# Helices and a tail against an acetyltransferase

The surface this binder covers has two parts: a strand and nearby loops where hydrophobic side chains sit beside acidic ones, and an adjoining region rich in aromatic residues. It belongs to a Clostridia [ribosomal protein bS18]-alanine N-acetyltransferase. The 63-residue minibinder lays two helices on the first part and its C-terminal tail across the second.

Target: MPDVQIRALTEADVPAVHEIERLCFPMPWSEASILHDLTENPAARWLTLLEDGRLAAYAGMWLIIDEAHVTNVAVHPDFRRRGYGERILRALMDLARDTCMGLITLEVRRSNEAAQALYHKAGFLDVGYRKRYYEDNKEDALIMYCQL

Starting binder: NPELRRLNEENEEFMVEINKRIAEARRKGDTAALEEARREIEQKKREFLAALAEHGPPPPRQQ

A model of the two together, with the target as the first chain:
């Protein structure tokens, strides 16, 4: 069985996180933006999941007063279908609880059925839409939230 | 970023104080005080989100 570790993201992780960003998303954050959020944003919390020391997934959120806003959840394509998306998401939710957030919320593409199923399984509910939210294709976002 | 750190520290202190005010308002059944506290929380959220937008790149909209 592989060794799986979840821990806080560090500056040394940023190049690997950027690689996953480029592999997974049409509008990835730059390496500089990731580093800035990690080191200069006191609201930001980032977790990473490593399999045998290899960075397989990461997740981030912003702690805004009494609400956590998920900024990203991503799994390296080579590590998919191992339950790592759910594991990192639940760890992020535990961190939000431990920092006294009353709810956690996110936006997700209406076409991203796999992510929506993951969030529903974790207890998120659909609460609205943002029209033409995604700049690359003008797709609407589904807004989801979960009480913590 | 020193402005974000300052705002974050202010928000932590704000939450301690606003929760005390909410608890007192609930004990007294003071619905006006509860509504005022809710408005102040929403204003603080808007202010902090604006500061994040000004002092860092917006998060990518990817998932």
């Amino acid at each position: 069985m592989p060794d799986v570790q979840i821990r806080a993201l560090t500056e040394a992780d940023v190049p690997a996180v950027h690689e996953i960003e480029r592999l997974c998303f049409p509008m990835p954050w730059s390496e500089a933006s990731i580093l800035h959020d990690l080191t200069e944003n006191p609201a930001a919390r980032w977790l990473t999941l490593l399999e045998d020391g290899r960075l397989a997934a990461y997740a981030g959120m912003w702690l805004i007063i009494d609400e956590a806003h998920v900024t990203n959840v991503a799994v390296h394509p080579d590590f998919r279908r191992r339950g790592y998306g759910e594991r990192i998401l639940r760890a992020l939710m535990d961190l939000a609880r431990d920092t006294c957030m009353g709810l956690i919320t996110l936006e997700v593409r209406r076409s991203n059925e796999a992510a929506q199923a993951l969030y529903h399984k974790a207890g998120f509910l659909d609460v609205g839409y943002r029209k033409r939210y995604y700049e690359d294709n003008k797709e609407d976002a589904l807004i989801m939230y979960c009480q913590l | 970023n020193p402005e974000l750190r300052r705002l974050n520290e202010e928000n932590e202190e704000f939450m301690v104080e606003i929760n005390k005010r909410i608890a007192e308002a609930r004990r007294k059944g003071d619905t006006a005080a509860l509504e005022e506290a809710r408005r102040e929380i929403e204003q603080k959220k808007r202010e902090f989100l604006a500061a994040l937008a000004e002092h860092g790149p917006p998060p990518p909209r990817q998932q």

All structures and binding changes here are computed, with nothing measured in the lab. Each round modifies the parent sequence, meaning the best design so far, and only improvements carry forward. Names such as W62 always denote target residues; binder residues go by position.

## The tail and the helix faces

Round 1 substitutes R to T at position 61, which I read as a probable loss in predicted affinity. This tail arginine rests against Y133 and Y134 and hydrogen-bonds to the Y133 backbone. Threonine may lack the reach, though the variant has no reliable pose to inspect.

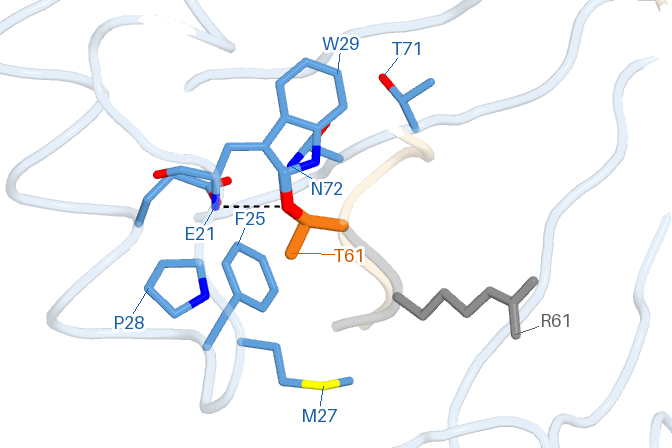
R to T at position 61 near W29 and N72, with the old side chain gray, the new one orange and target residues blue. Dashes in these pictures mark polar contacts in a single prediction; some don't hold up in repeat predictions, and the text doesn't count them.

Round 2 pairs L to R at position 4 with P to S at position 60, and the modelled grip loosens. The first-helix leucine covers P42 and the tail proline lies against W29. Both nonpolar contacts would turn polar, but the placement is uncertain and either could be responsible.

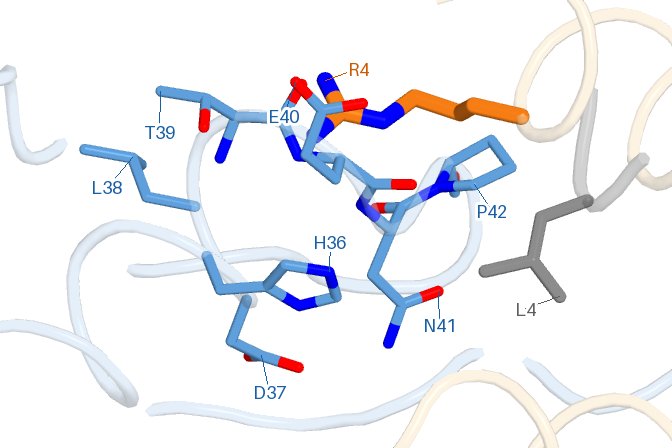
L to R at position 4 near E40 and P42, overlaid on the parent's pose.

With round 3, F to M at position 48 and P to V at position 60, binding is expected to decrease. The second-helix phenylalanine sits against A43 and I64. No dependable pose emerges; since both replacements are nonpolar, shape or rigidity may matter.

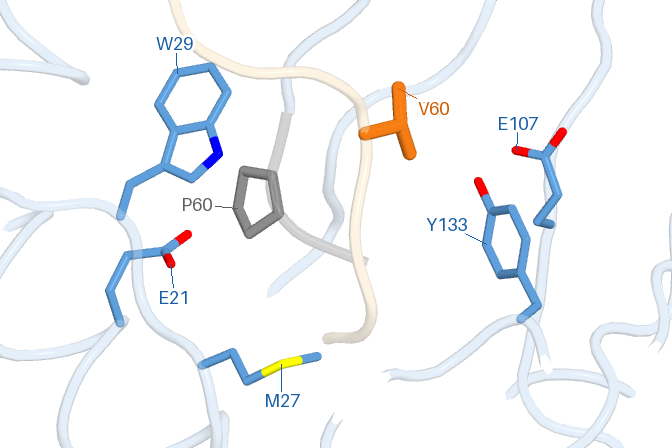
P to V at position 60 near M27 and W29, overlaid on the parent's pose.

Round 4, K to L at position 45 with L to V at position 52, gives a weaker predicted binder. On the second helix, the lysine lies along I64 and I65 and forms salt bridges with D66 and E67, while the leucine meets W62. The pose is unresolved, but lost charge or shorter reach could explain the decline.

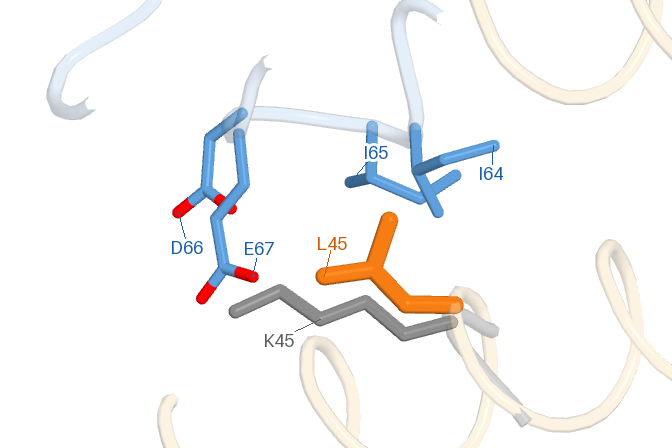
K to L at position 45 near D66 and E67, overlaid on the parent's pose.

Round 5 makes L to V at position 4, and predicted binding moves sharply downward. The model cannot place this variant with confidence. Leucine's fit against P42 may matter, and valine is also less comfortable in a helix.

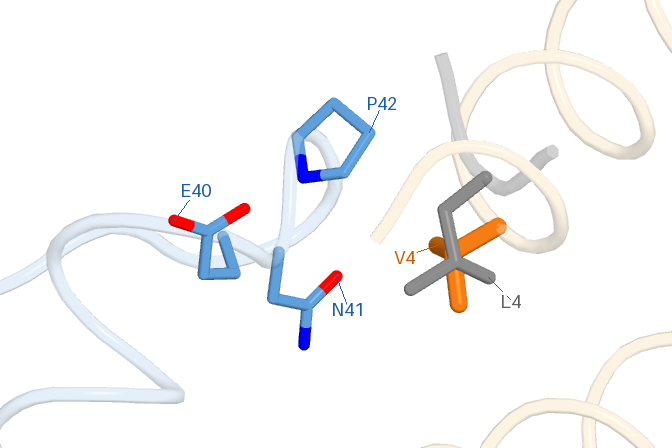
L to V at position 4 beside N41 and P42.

## Around the target's tryptophans

Round 6 combines I to M at position 41 with P to M at position 57, a probable gain in predicted affinity. Isoleucine only brushes I65 and D66 from the second helix, and proline grazes H36 from the tail. The longer, flexible methionines settle against D66 and against H36, N41 and W62, respectively, while position 60 shifts from W29 to W62 and T71. Fuller packing plausibly helps, and both substitutions enter the parent sequence.

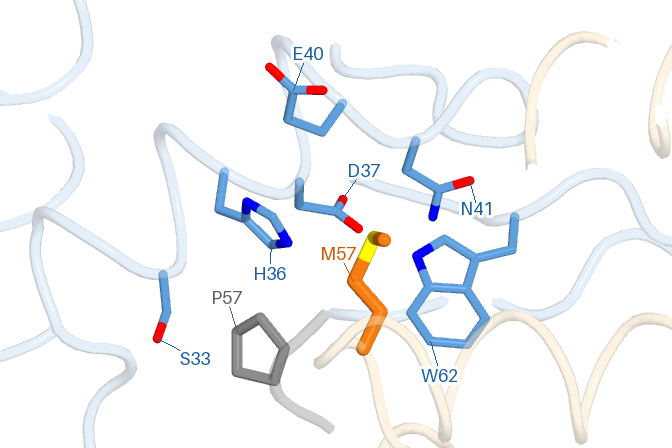
P to M at position 57 among H36, N41 and W62.

In round 7, F to E at position 48 loosens the modelled grip. Glutamate keeps the I64 contact but loses A43. Placing a charge against this nonpolar patch is probably costly.

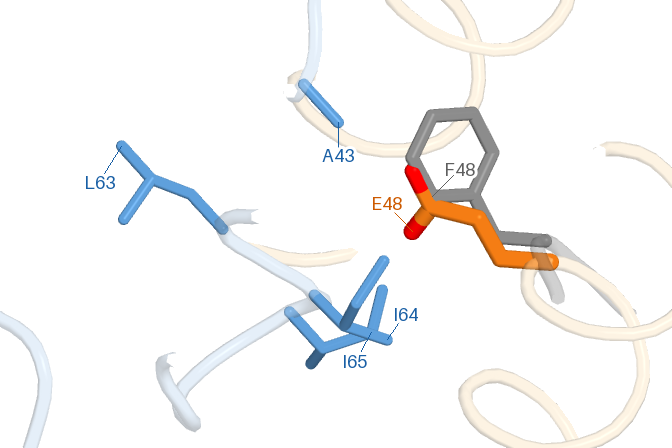
F to E at position 48 beside A43 and I64.

After round 8, Q to E at position 62, binding is expected to decrease. The tail glutamine touches M27 and hydrogen-bonds to its backbone; glutamate instead reaches T71, V73, V108, Y119 and Y134. These new contacts do not explain the loss.

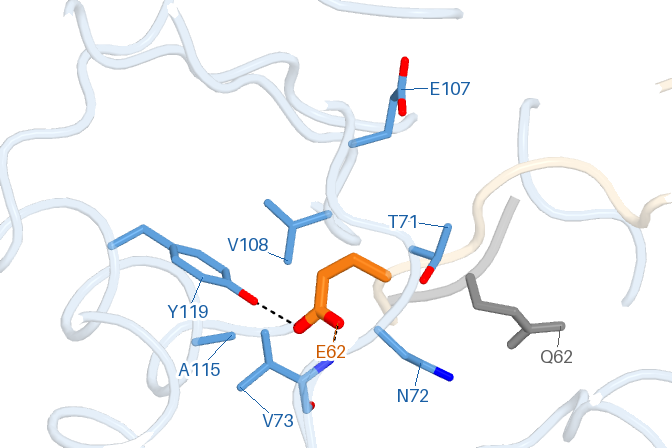
Q to E at position 62 near T71, V73 and Y119.

Round 9, P to R at position 58, yields a stronger predicted binder and is kept. Proline skims W62, and arginine only skims W29 and W62. However, position 59 regains W62, position 60 returns to W29 and position 61 packs against Y134, so the benefit may come from reseating the tail.

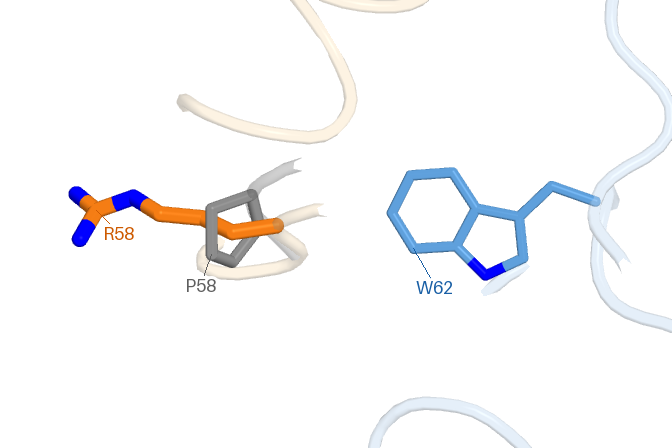
P to R at position 58 near W62.

Round 10 joins M to K at position 57 with Q to E at position 62, and modelled binding moves far downward. In the parent sequence, the methionine nestles among H36, E40, N41 and W62, and the glutamine now hydrogen-bonds to E21. Charge could disturb either site, but there is no trustworthy pose to check.

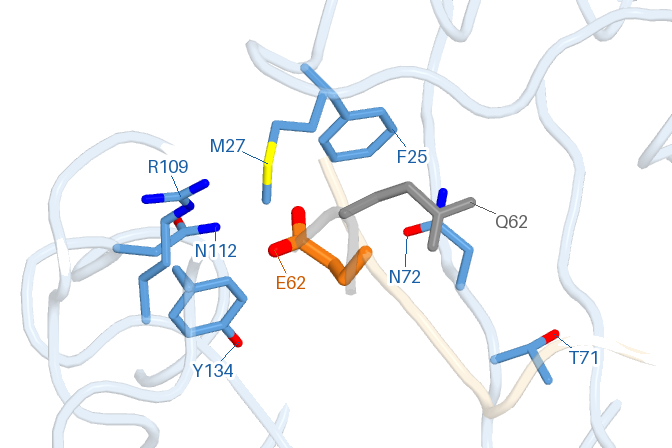
Q to E at position 62 near F25 and N72, overlaid on the parent's pose.

For round 11, N to A at position 1 with Q to E at position 62, I read no real difference in predicted affinity. Alanine preserves the N-terminal backbone hydrogen bond to E40. Glutamate loses E21, and position 63 trades its bonds to E107, R109 and Y134 for one to N112. This tolerance hints that the lysine contributed to the previous drop, although the alanine complicates the comparison.

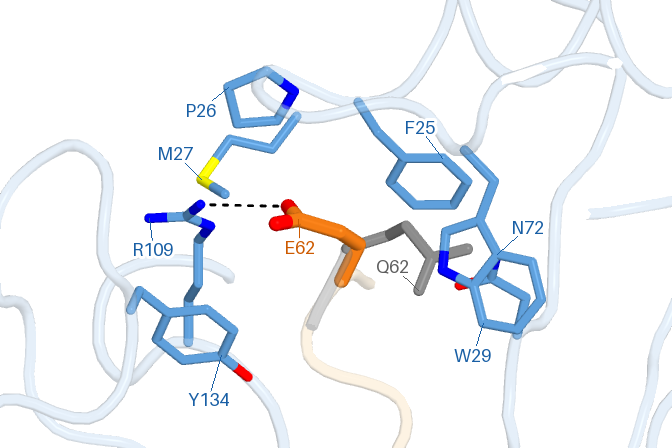
Q to E at position 62 near F25, R109 and Y134.

## The borders of the helical patch

Round 12 makes L to F at position 49, and the modelled grip neither tightens nor loosens. Both side chains reach W62 and I64 from the second helix, and the ring adds H69. There appears to be room for bulk, but little reward.

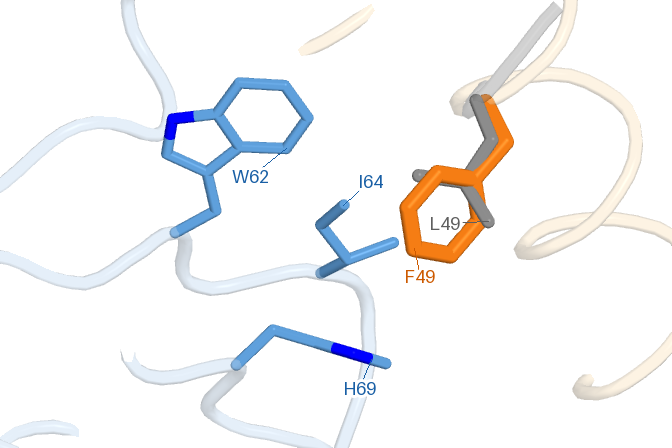
L to F at position 49 beside W62, I64 and H69.

With round 13, N to R at position 1, binding is expected to stay level. Arginine leans on E40 in place of the backbone hydrogen bond, forming no salt bridge. This terminus seems permissive.

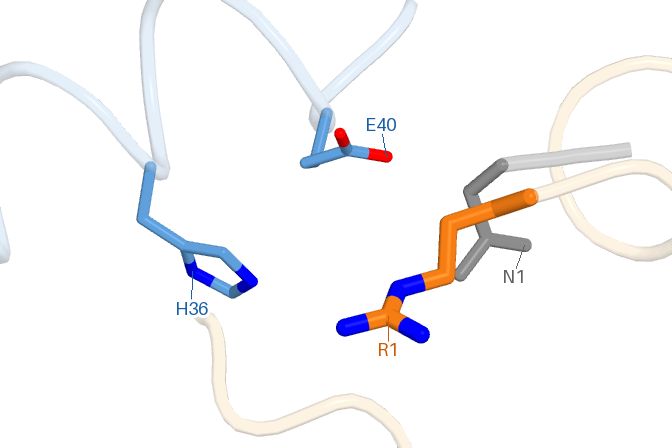
N to R at position 1 near H36 and E40.

Round 14, N to R at position 19, produces a stronger predicted binder and becomes the parent sequence. Asparagine on the first helix has no lasting target contact, whereas arginine hydrogen-bonds to the C100 backbone. Its length probably lets it bridge the gap. Position 41 also gains contact with I65.

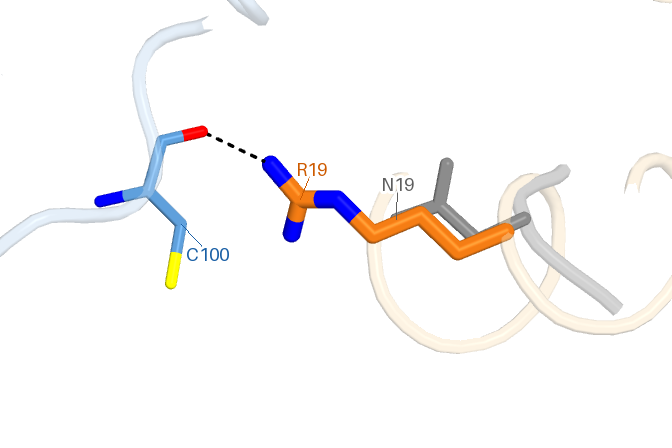
N to R at position 19 near C100.

Round 15 pairs E to Y at position 42 with Q to N at position 63, and predicted binding moves downward. On the second helix, tyrosine removes a negative charge near E67 but finds no steady partner. At the tail's tip, asparagine keeps backbone bonds to R109 and Y134 but loses glutamine's bonds to E107 and Y119. The shorter reach is a plausible cause, though it is not tested alone.

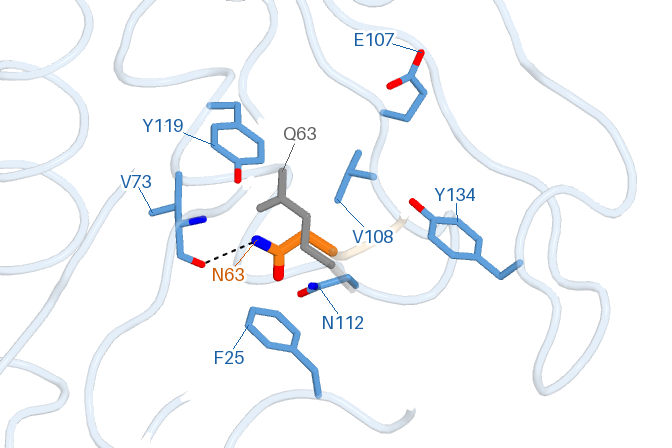
Q to N at position 63 near E107, V108 and Y119.

I read round 16, E to I at position 42 with L to R at position 52, as a large loss in predicted affinity. The pose is unreliable. Easing repulsion with E67 might be expected to help, so suspicion falls on replacing the leucine against W62, without proof.

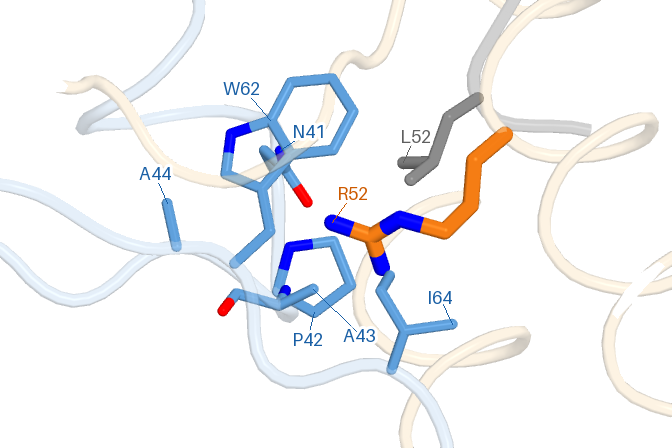
L to R at position 52 near W62 and I64, overlaid on the parent's pose.

## The strand edge and the tail's tip

In round 17, N to S at position 1 with F to Q at position 48, the modelled grip tightens, and both are kept. Serine retains the backbone bond to E40. Glutamine gives up A43, stays against I64 and hydrogen-bonds to the backbone of L63 and I65. Its neutral amide can both donate and accept hydrogen bonds, unlike charged glutamate, which makes it the likelier contributor.

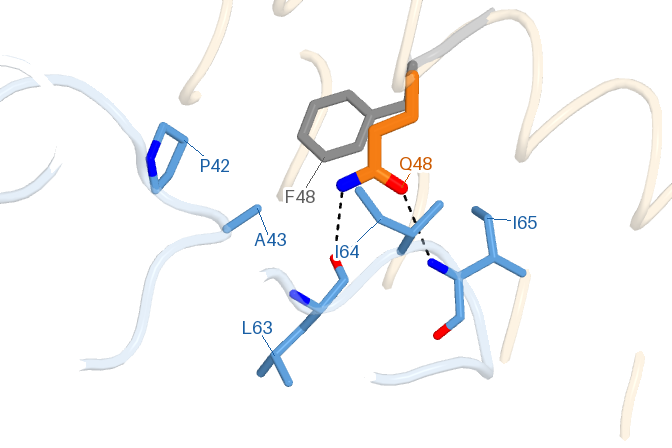
F to Q at position 48 beside L63, I64 and I65.

Following round 18, Q to F at position 48 with Q to P at position 62, binding is expected to decrease. Phenylalanine recovers A43 but forfeits the backbone bonds. Proline leaves E21 and F25 for V70, T71 and E107, and position 63 loses its bonds to E107 and Y119. Either disruption could account for the result.

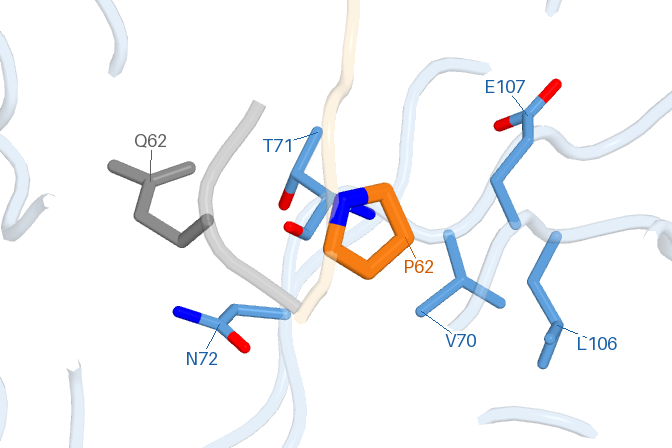
Q to P at position 62 near V70, T71 and E107, with the old binder overlaid on the new pose.

Round 19, L to A at position 49 with Q to S at position 63, gives a weaker predicted binder. Alanine no longer reaches W62 or I64. Serine keeps the R109 backbone pairing and gains N112, but loses E107, Y119 and Y134. Both side chains are probably too short.

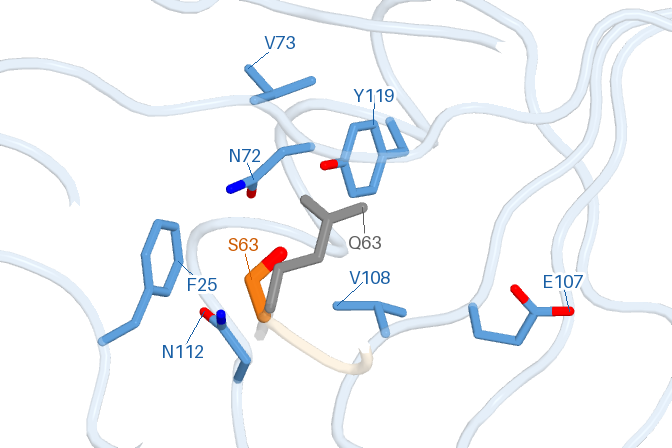
Q to S at position 63 near E107, N112 and Y119.

## What the surface asks of a binder

The best design comes from round 17, carries the substitutions of rounds 6, 9 and 14 as well, and is predicted to bind far better than the start, with a confidently modelled interface.

Best binder: SPELRRLNEENEEFMVEIRKRIAEARRKGDTAALEEARREMEQKKREQLAALAEHGMRPPRQQ

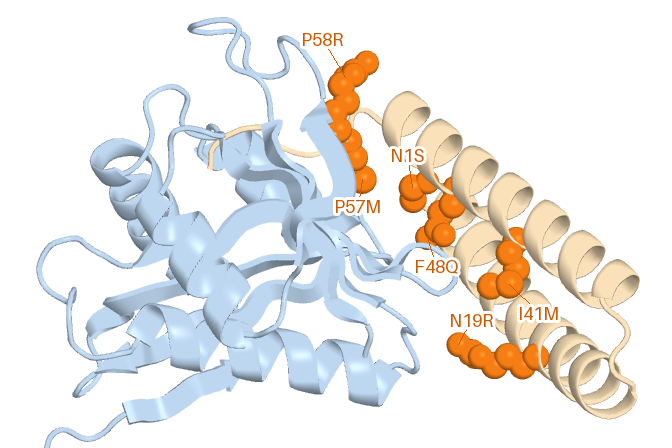
The whole final complex, with the target pale blue, the binder pale orange and side chains that differ from the start as orange spheres.

On the helices, the predictions favor leucine at position 4 against P42 and substantial nonpolar side chains at 41, 49 and 52, the latter two covering W62. They favor lysine at 45 beside D66 and E67, and long hydrogen-bonding side chains that reach target backbone: arginine at 19 and glutamine at 48. Position 1 tolerates variety.

In the tail, they favor methionine at 57, arginine at 58 and 61, proline at 60, and glutamine at 62 and 63, the last reaching E107 and Y119. They disfavor glutamate at 48 and shortening at 4 or 61. Charge at 52 or 57 and shortening at 49 or 63 also look risky, though that evidence comes only from paired substitutions.